Q: What chemical problem does this site pose for a binder?

A: The target is a NUDIX domain-containing protein from Candidatus Jorgensenbacteria, and the site mixes acidic and basic side chains with aromatic and aliphatic ones. A binder, here a nanobody, must cover oily surface without leaving nearby charges stranded. All the structures and binding effects described here are computed predictions, not laboratory measurements.

Q: The target sequence is: MKQFTAVRSVIFHRDKILIIRESMRYAGGTQKGKYDFPGGKIEPGEQYDDAVKREVFEETGLRVKVGKPFHVGEWRPEINGERIQIIGIFFECSLSGDSEVKLSSAHDAYKWIEPEEYKQHNITEETERAFKAYLLK

The starting nanobody is: EVQLVESGGGLVQPGGSLRLSCTASGMISPDYNMGWYRQAPGNQRELAATIINDGSTLYADSVKGRFTISRDKNTVYLQMNSLKPEDTAVYYCHLRDGPSGFLSVMYWGQGTQVTVSS

Predicted complex (target, then binder):
Amino acid sequence: MKQFTAVRSVIFHRDKILIIRESMRYAGGTQKGKYDFPGGKIEPGEQYDDAVKREVFEETGLRVKVGKPFHVGEWRPEINGERIQIIGIFFECSLSGDSEVKLSSAHDAYKWIEPEEYKQHNITEETERAFKAYLLK
Amino acid sequence: EVQLVESGGGLVQPGGSLRLSCTASGMISPDYNMGWYRQAPGNQRELAATIINDGSTLYADSVKGRFTISRDKNTVYLQMNSLKPEDTAVYYCHLRDGPSGFLSVMYWGQGTQVTVSS
Repeated sequence: MKQFTAVRSVIFHRDKILIIRESMRYAGGTQKGKYDFPGGKIEPGEQYDDAVKREVFEETGLRVKVGKPFHVGEWRPEINGERIQIIGIFFECSLSGDSEVKLSSAHDAYKWIEPEEYKQHNITEETERAFKAYLLK
Repeated sequence: EVQLVESGGGLVQPGGSLRLSCTASGMISPDYNMGWYRQAPGNQRELAATIINDGSTLYADSVKGRFTISRDKNTVYLQMNSLKPEDTAVYYCHLRDGPSGFLSVMYWGQGTQVTVSS
């Protein structure tokens, strides 16, 4: 079974956290219409904080400072007929620039939400676990 | 399927300038990002600069203000000014094809050597 490490970015701004929604038109999407944190896989040889900054910038246009990791999640999707194991590391992040969100084509909506109200939003199970971990720290 | 060809590397004195270019060919989706990574001997490959579809740019702190990334169609350029010995590395063009996440495909060039020494 192939294994990848992913980074997920919990971006904090004015007491709110950014969540983004996977596009309904995203071919091969496994979480269509659900909100998650910005992020993606770390490339071989890439520093983990570079991966956070790159994925956040590519998906949202935002520039961030990478803070502490606070949660580890696991996900086992089937992609192109092959089951893979993903270990996700969730980082606290803060803006180092403008707060204007510019989504990539993989995502079609975003929200800045109060962390305590996470259950009111259509989020993935792994995103829910990460919110719980964030609030307990 | 996608091929990346870099050029423009070489030997230069500290304080000098170089301009790298990278041309992408092959089947590329409408949504792709291009950029430059670099790897010094014995070190990990690190991000130098990236440019996304709308022309927005991201720079590593170590090169910000000295390097400028730009794109013309399927060619990306890296203008490197005020070069320092610590900029000595192999510079790799990269292209991320497709939407963000695990379905995107990353392509790498062969690398072009930049050497900054007196």

With each chain numbered sequentially, without an antibody scheme, how do they meet?

A: The binder's CDR2 loop gathers around Phe57 on a target helix. Its CDR3 loop reaches the target's strands and neighbouring loops, while CDR1 and the framework add polar contacts.

Q: The first trial puts phenylalanine in place of Asn33 in CDR1, with valine in place of Ile52 and threonine in place of Leu58 in CDR2. What happens?

A: Predicted affinity falls sharply from the start. Binder Asn33 only grazes the target's Glu58, but Ile52 and Leu58 both lean on its Phe57. Shortening them may uncover that ring, though the variant has no reliable pose to inspect.

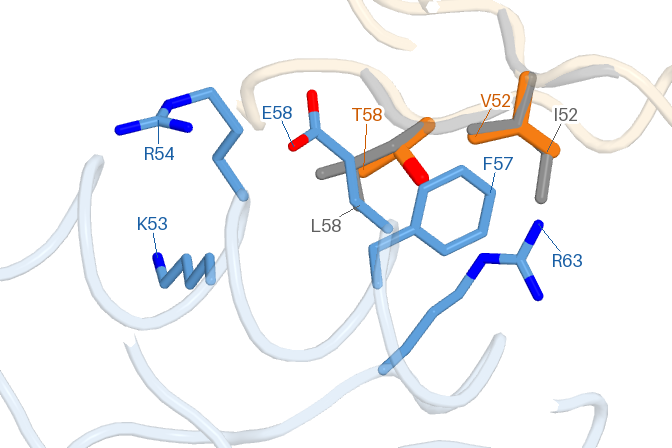
Threonine for Leu58 and valine for Ile52, overlaid on the earlier pose near target Phe57 and Glu58, with old side chains gray, new ones orange and target residues blue. Here and below, any dashes link polar atoms that lie close in one sampled model; the text counts only contacts that most of the models share.

Q: What about phenylalanine in place of Leu58, with aspartate in place of Ser104 in CDR3?

A: This is a far poorer predicted binder, with no dependable placement. The new ring may fit badly against the target's Phe57, or the new charge may disturb CDR3 where serine skims the target's Lys41.

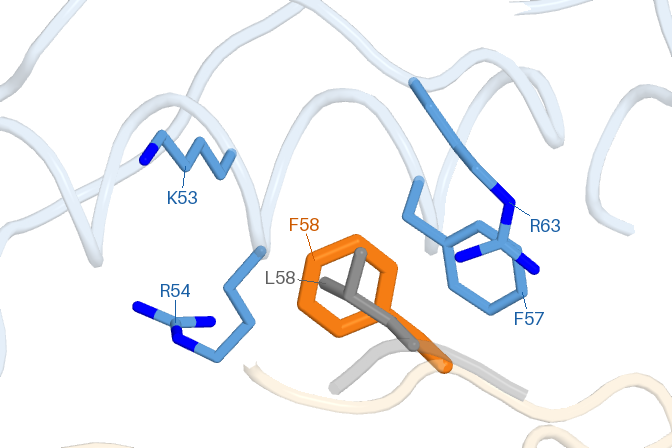
Phenylalanine for Leu58, beside target Lys53, Phe57 and Arg63.

Q: And serine in place of Thr57, in CDR2?

A: That is predicted to boost binding, and it becomes the running best. Either residue hydrogen-bonds to the target's Arg63 through the backbone, while neighbouring binder Leu58 now also reaches the target's Lys53. Shedding a methyl group perhaps lets the loop settle closer.

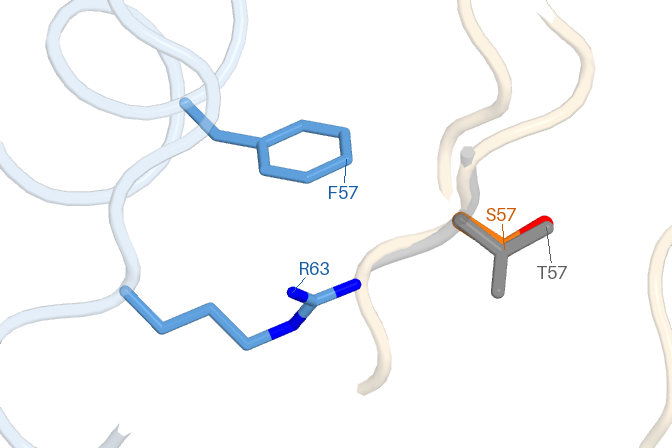
Serine for Thr57, near target Phe57 and Arg63.

Q: How about lysine in place of Thr50, threonine in place of Arg96 and lysine in place of Pro99?

A: Predicted binding diminishes greatly. In CDR3, Arg96 forms salt bridges with the target's Glu55 and Glu58, which threonine cannot do. The lysines also put charges where Thr50 meets the target's Phe57 and Pro99 meets its Tyr26. Without a trustworthy pose, the cause stays open.

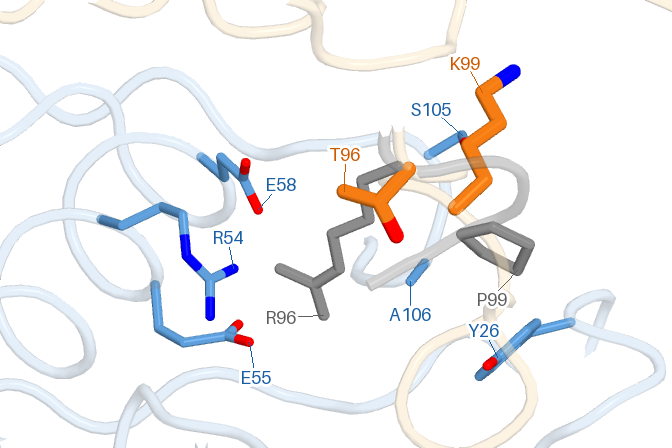
Threonine for Arg96 and lysine for Pro99, overlaid on the earlier pose near target Tyr26, Glu55 and Glu58.

Q: What of arginine in place of Phe102 and alanine in place of Ser104, both in CDR3?

A: The pair is predicted to be very damaging. Phenylalanine nestles against the target's Ala6, Gly40, Lys41 and Ile86. Arginine trades that for salt bridges to the target's Glu22 and Asp36, but lies near its Arg8, where repulsion is likely. Binder position 104 also loses a backbone hydrogen bond with the target's Lys41.

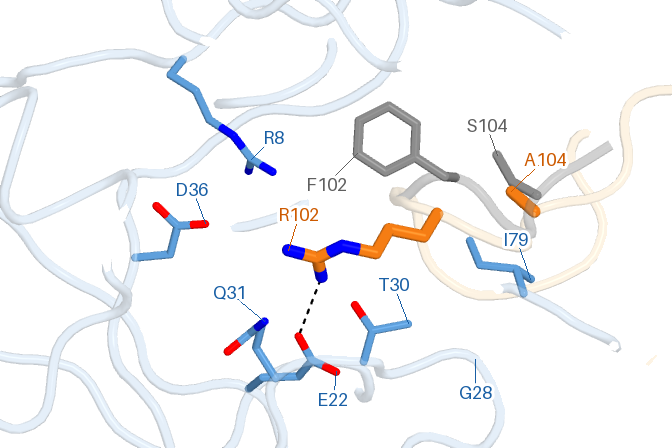
Arginine for Phe102 and alanine for Ser104, with target Arg8, Glu22 and Asp36.

Q: Next come tyrosine in place of Asp31, glycine in place of Ile52 and proline in place of Ser100.

A: Predicted affinity drops steeply. Binder position 31 loses its hydrogen bond to the target's Ser105, and glycine leaves the target's Phe57 and Glu58 untouched. Proline, lacking both a hydroxyl and a backbone NH, keeps none of serine's hydrogen bonds to the target's Tyr26 and Glu59. Any of these losses could matter.

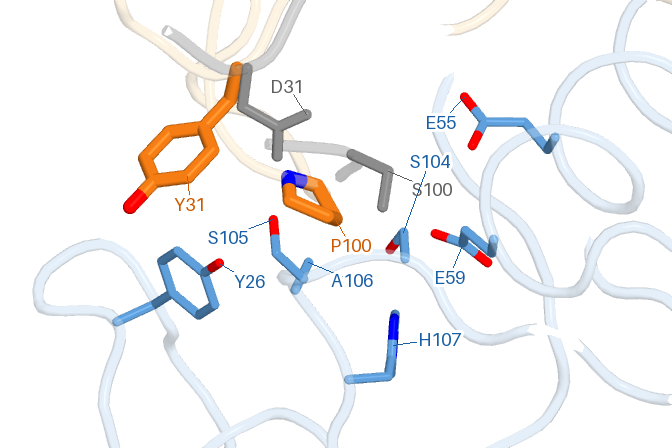
Proline for Ser100 and tyrosine for Asp31, near target Tyr26, Glu59 and Ser105.

Q: What does threonine in place of Leu58 do alone?

A: It makes a much poorer predicted binder, with no reliable pose. In the running best, leucine lies against the target's Lys53, Phe57 and Arg63. Lysine and arginine have oily stems beneath their charges, and threonine is probably too short and polar to cover this patch.

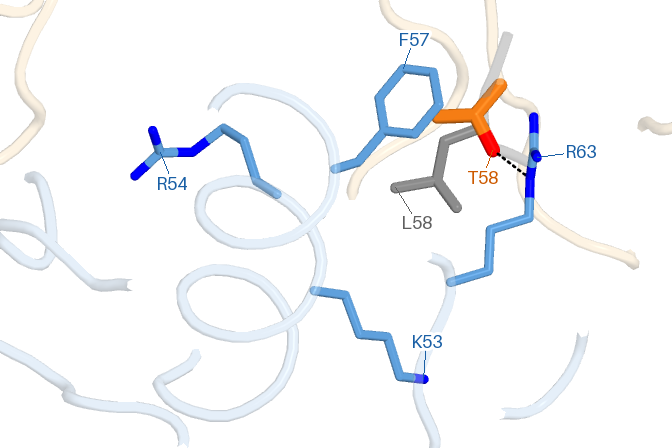
Threonine for Leu58, beside target Lys53, Phe57 and Arg63.

Q: Consider histidine in place of Ile52, glutamate in place of Asp54 and alanine in place of Leu103.

A: Together they are predicted to diminish binding severely, leaving the placement uncertain. Binder Asp54 has little contact with the target's Lys102 to lose. Likelier causes are the loss of Ile52 against the target's Phe57 and Glu58, or of Leu103 against its Gly28 and Ile79.

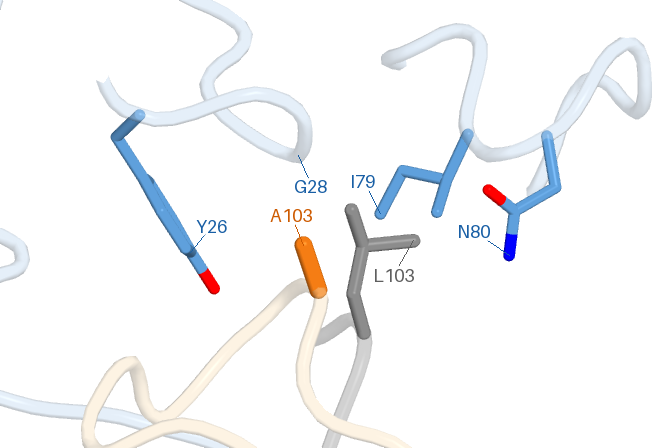
Alanine for Leu103, near target Tyr26, Gly28 and Ile79.

Q: And isoleucine in place of Ser57, valine in place of Leu58 and glutamine in place of Phe102?

A: Predicted affinity falls a long way, and no convincing pose emerges. Two beta-branched residues enter the CDR2 stretch facing the target's Phe57 and Arg63, while CDR3 loses its ring against the target's Ala6 and Ile86. Their effects cannot be separated here.

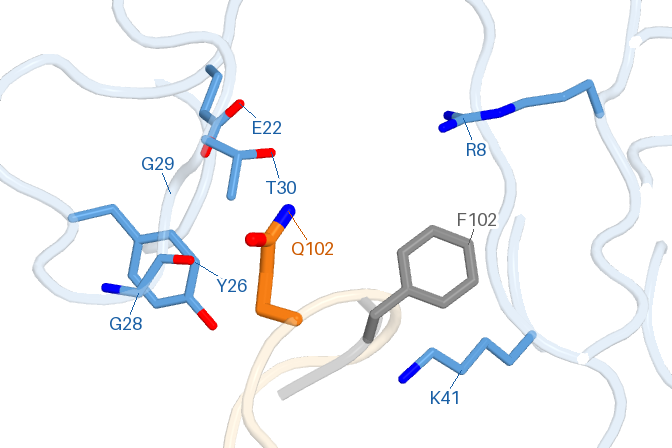
Glutamine for Phe102, with target Arg8, Glu22 and Lys41.

Q: What follows from lysine in place of Ser100, aspartate in place of Phe102 and serine in place of Met106, all in CDR3?

A: This is a better predicted binder and the new running best. Lys100 gives up serine's hydrogen bond to the target's Glu59, but forms a salt bridge with its Glu22 and lies along its Tyr26 and Ala106. Asp102 pairs with the target's Arg8 and hydrogen-bonds to its Trp75 and Lys41. Ser106 hydrogen-bonds to the target's Glu43, which methionine simply rested against. Matching charges plausibly helps, though the credit belongs to the group.

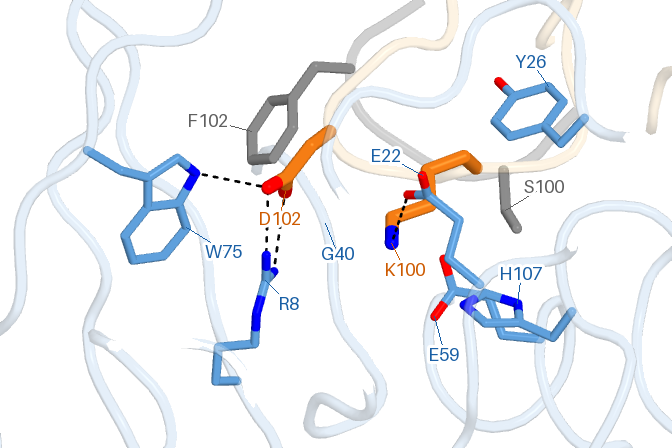
Aspartate for Phe102 and lysine for Ser100, with target Arg8, Glu22, Tyr26 and Trp75.

Q: What about isoleucine in place of Asp102?

A: It is predicted to be highly damaging. Isoleucine touches the target's Ala6 and Ile86 but forfeits the bonds to its Arg8, Trp75 and Lys41. Binder Gly101 also loses its backbone pairing with that lysine. Aspartate's polar network seems worth more here than a small oily contact.

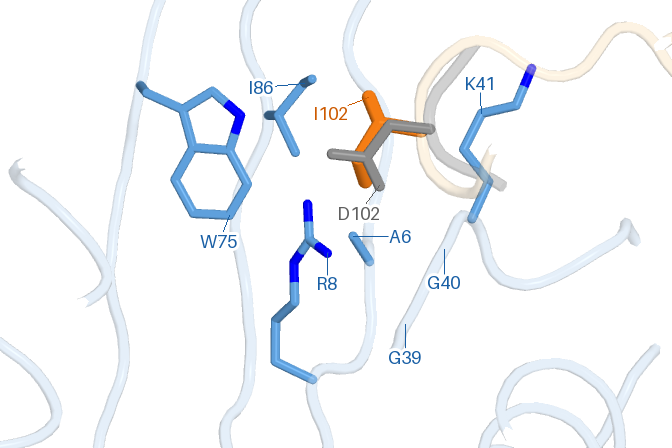
Isoleucine for Asp102, among target Ala6, Arg8, Trp75 and Ile86.

Q: And valine in place of Pro99, with glycine in place of Ser106?

A: Predicted affinity rises, so both edits enter the running best. Valine keeps proline's contact with the target's Tyr26 and Ala106, and its backbone hydrogen-bonds to Tyr26 instead of the target's Ser104. Glycine surrenders the hydrogen bond to the target's Glu43, while binder Asn33 gains one to its Glu58. Either edit might let CDR3 relax into a closer fit.

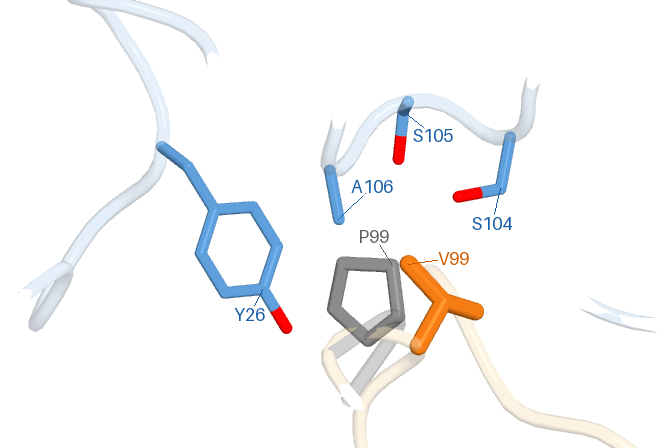
Valine for Pro99, near target Tyr26, Ser104 and Ala106.

Q: How does valine in place of Leu58 fare by itself?

A: It is a far poorer predicted binder, lacking a dependable pose. Valine is nonpolar, so oiliness alone seems insufficient. Leucine's reach and shape probably let it span the target's Lys53, Phe57 and Arg63.

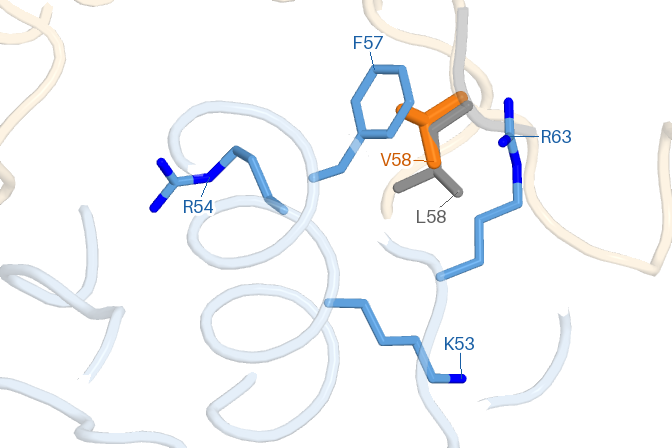
Valine for Leu58, overlaid on the earlier pose beside target Lys53, Phe57 and Arg63.

Q: What of glutamate in place of His94 and tyrosine in place of Arg96, early in CDR3?

A: These are predicted to diminish binding greatly. Histidine hydrogen-bonds to the target's Glu43, which glutamate would tend to repel, and tyrosine cannot replace arginine's salt bridge to the target's Glu58. This is inference, since the variant cannot be placed with confidence.

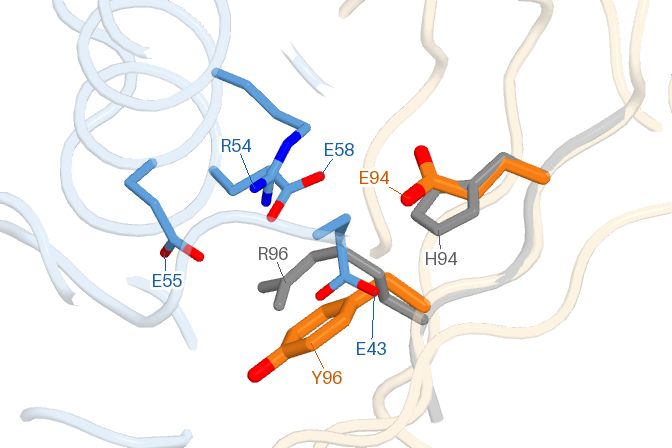
Tyrosine for Arg96 and glutamate for His94, overlaid on the earlier pose near target Glu43, Arg54 and Glu58.

Q: Take glycine in place of Asp54, serine in place of Lys100 and isoleucine in place of Asp102.

A: Predicted affinity falls. Glycine loses only a glancing contact with the target's Lys102. Serine hydrogen-bonds to the target's Glu59 and isoleucine meets its Phe4, Ile79 and Ile86, but the salt bridges to its Glu22 and Arg8 disappear. The new contacts may partly compensate, since the setback is milder than in the earlier trial of Ile102 alone.

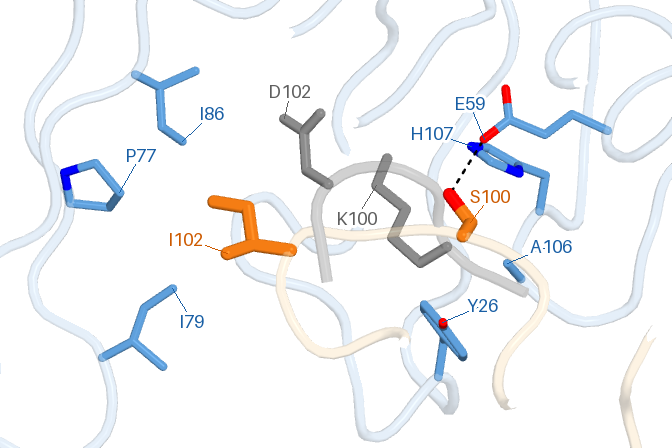
Isoleucine for Asp102 and serine for Lys100, with target Tyr26, Glu59, Ile79 and Ile86.

Q: How about alanine in place of Asp54, serine in place of Arg96 and threonine in place of Val99?

A: The set is predicted to be very damaging. Alanine makes no lasting contact, serine loses the salt bridge to the target's Glu58, and threonine retains only a touch on its Tyr26. Removing binder Arg96 ends its likely repulsion with the target's Arg54, yet every variant lacking it fares badly, always alongside other edits.

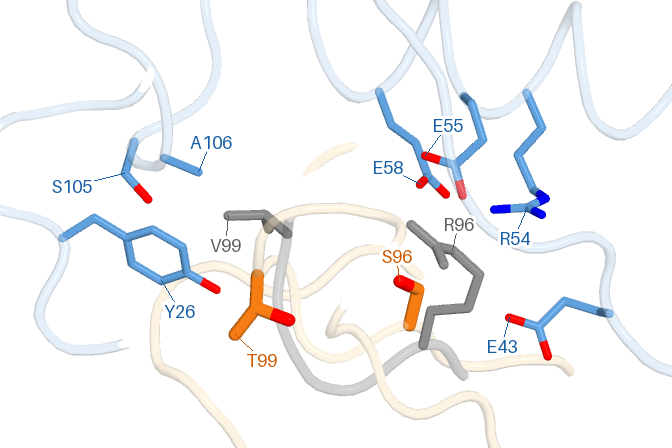
Threonine for Val99 and serine for Arg96, near target Tyr26, Arg54 and Glu58.

Q: And histidine in place of Asn33, phenylalanine in place of Ser56 and tyrosine in place of Asp102?

A: This is a much poorer predicted binder. Phe56 adds contact with the target's Lys102, and Tyr102 spreads over its Phe4, Ala6, Ile79, Ile84 and Ile86. However, the salt bridge to the target's Arg8 becomes a hydrogen bond, the bond to its Trp75 vanishes, and His33 lacks asparagine's bond to its Glu58. The added surface apparently cannot make up for the polar losses.

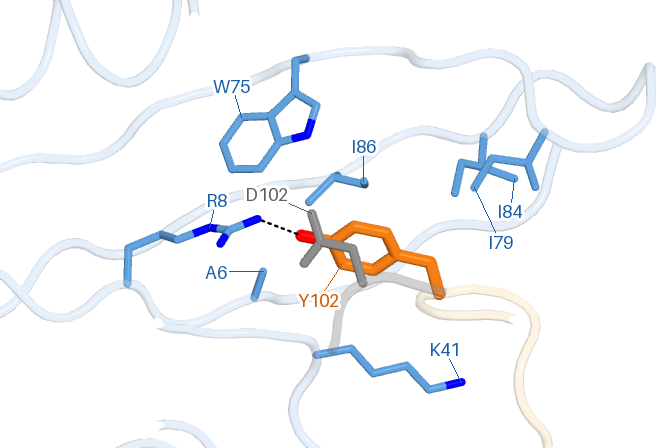
Tyrosine for Asp102, among target Arg8, Trp75, Ile79 and Ile86.

Q: What about methionine in place of Val99?

A: It is predicted to be tolerated, with about equal binding, and valine stays. Methionine keeps the contacts with the target's Tyr26, Ser104 and Ala106, although binder Asn33 loses its hydrogen bond to the target's Glu58. This position seems to accept nonpolar side chains of differing length.

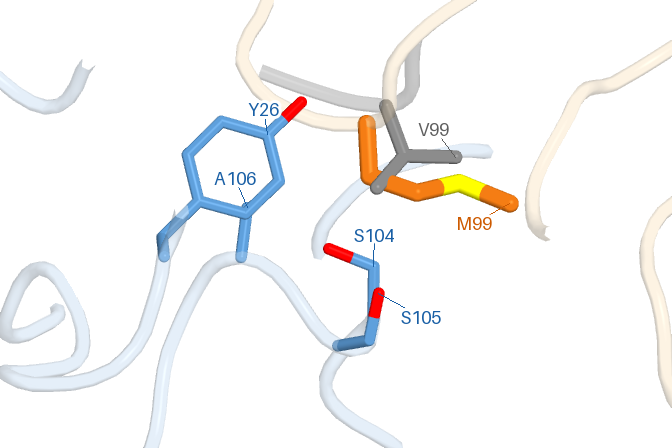
Methionine for Val99, near target Tyr26, Ser104 and Ala106.

Q: Which design is best overall?

A: The one carrying Ser57, Val99, Lys100, Asp102 and Gly106. It is a far better predicted binder than the start, with a confidently modelled interface.

Its sequence is: EVQLVESGGGLVQPGGSLRLSCTASGMISPDYNMGWYRQAPGNQRELAATIINDGSSLYADSVKGRFTISRDKNTVYLQMNSLKPEDTAVYYCHLRDGVKGDLSVGYWGQGTQVTVSS

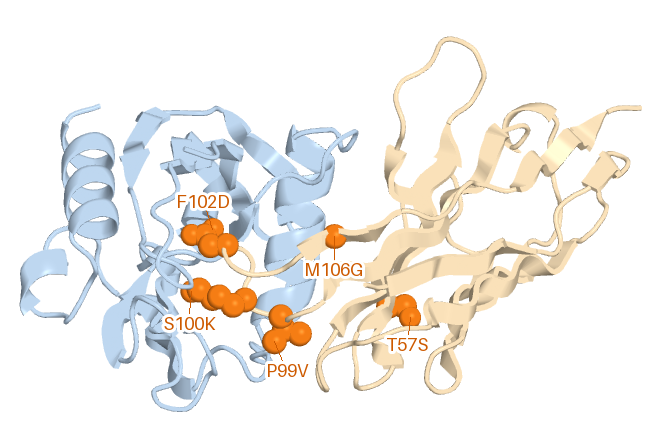
The whole final complex, with the target pale blue, the binder pale orange and side chains that differ from the start as orange spheres.

Q: What does this target want from a binder?

A: The predictions favor a fitted nonpolar patch in CDR2 and matched charges in CDR3. Single edits give the firmest evidence: binder Leu58 over the target's Phe57, a small serine at binder position 57, and Asp102 facing the target's Arg8 and Trp75. Combined edits also support binder Ile52 against the target's Phe57, His94 at its Glu43, Arg96 at its Glu58 and Lys100 at its Glu22. Valine or methionine at binder position 99 suits the target's Tyr26.

The predictions argue against shortening Leu58, exchanging Asp102 for an oily side chain and, less certainly, placing like charges opposite the target's Arg8 or Glu43.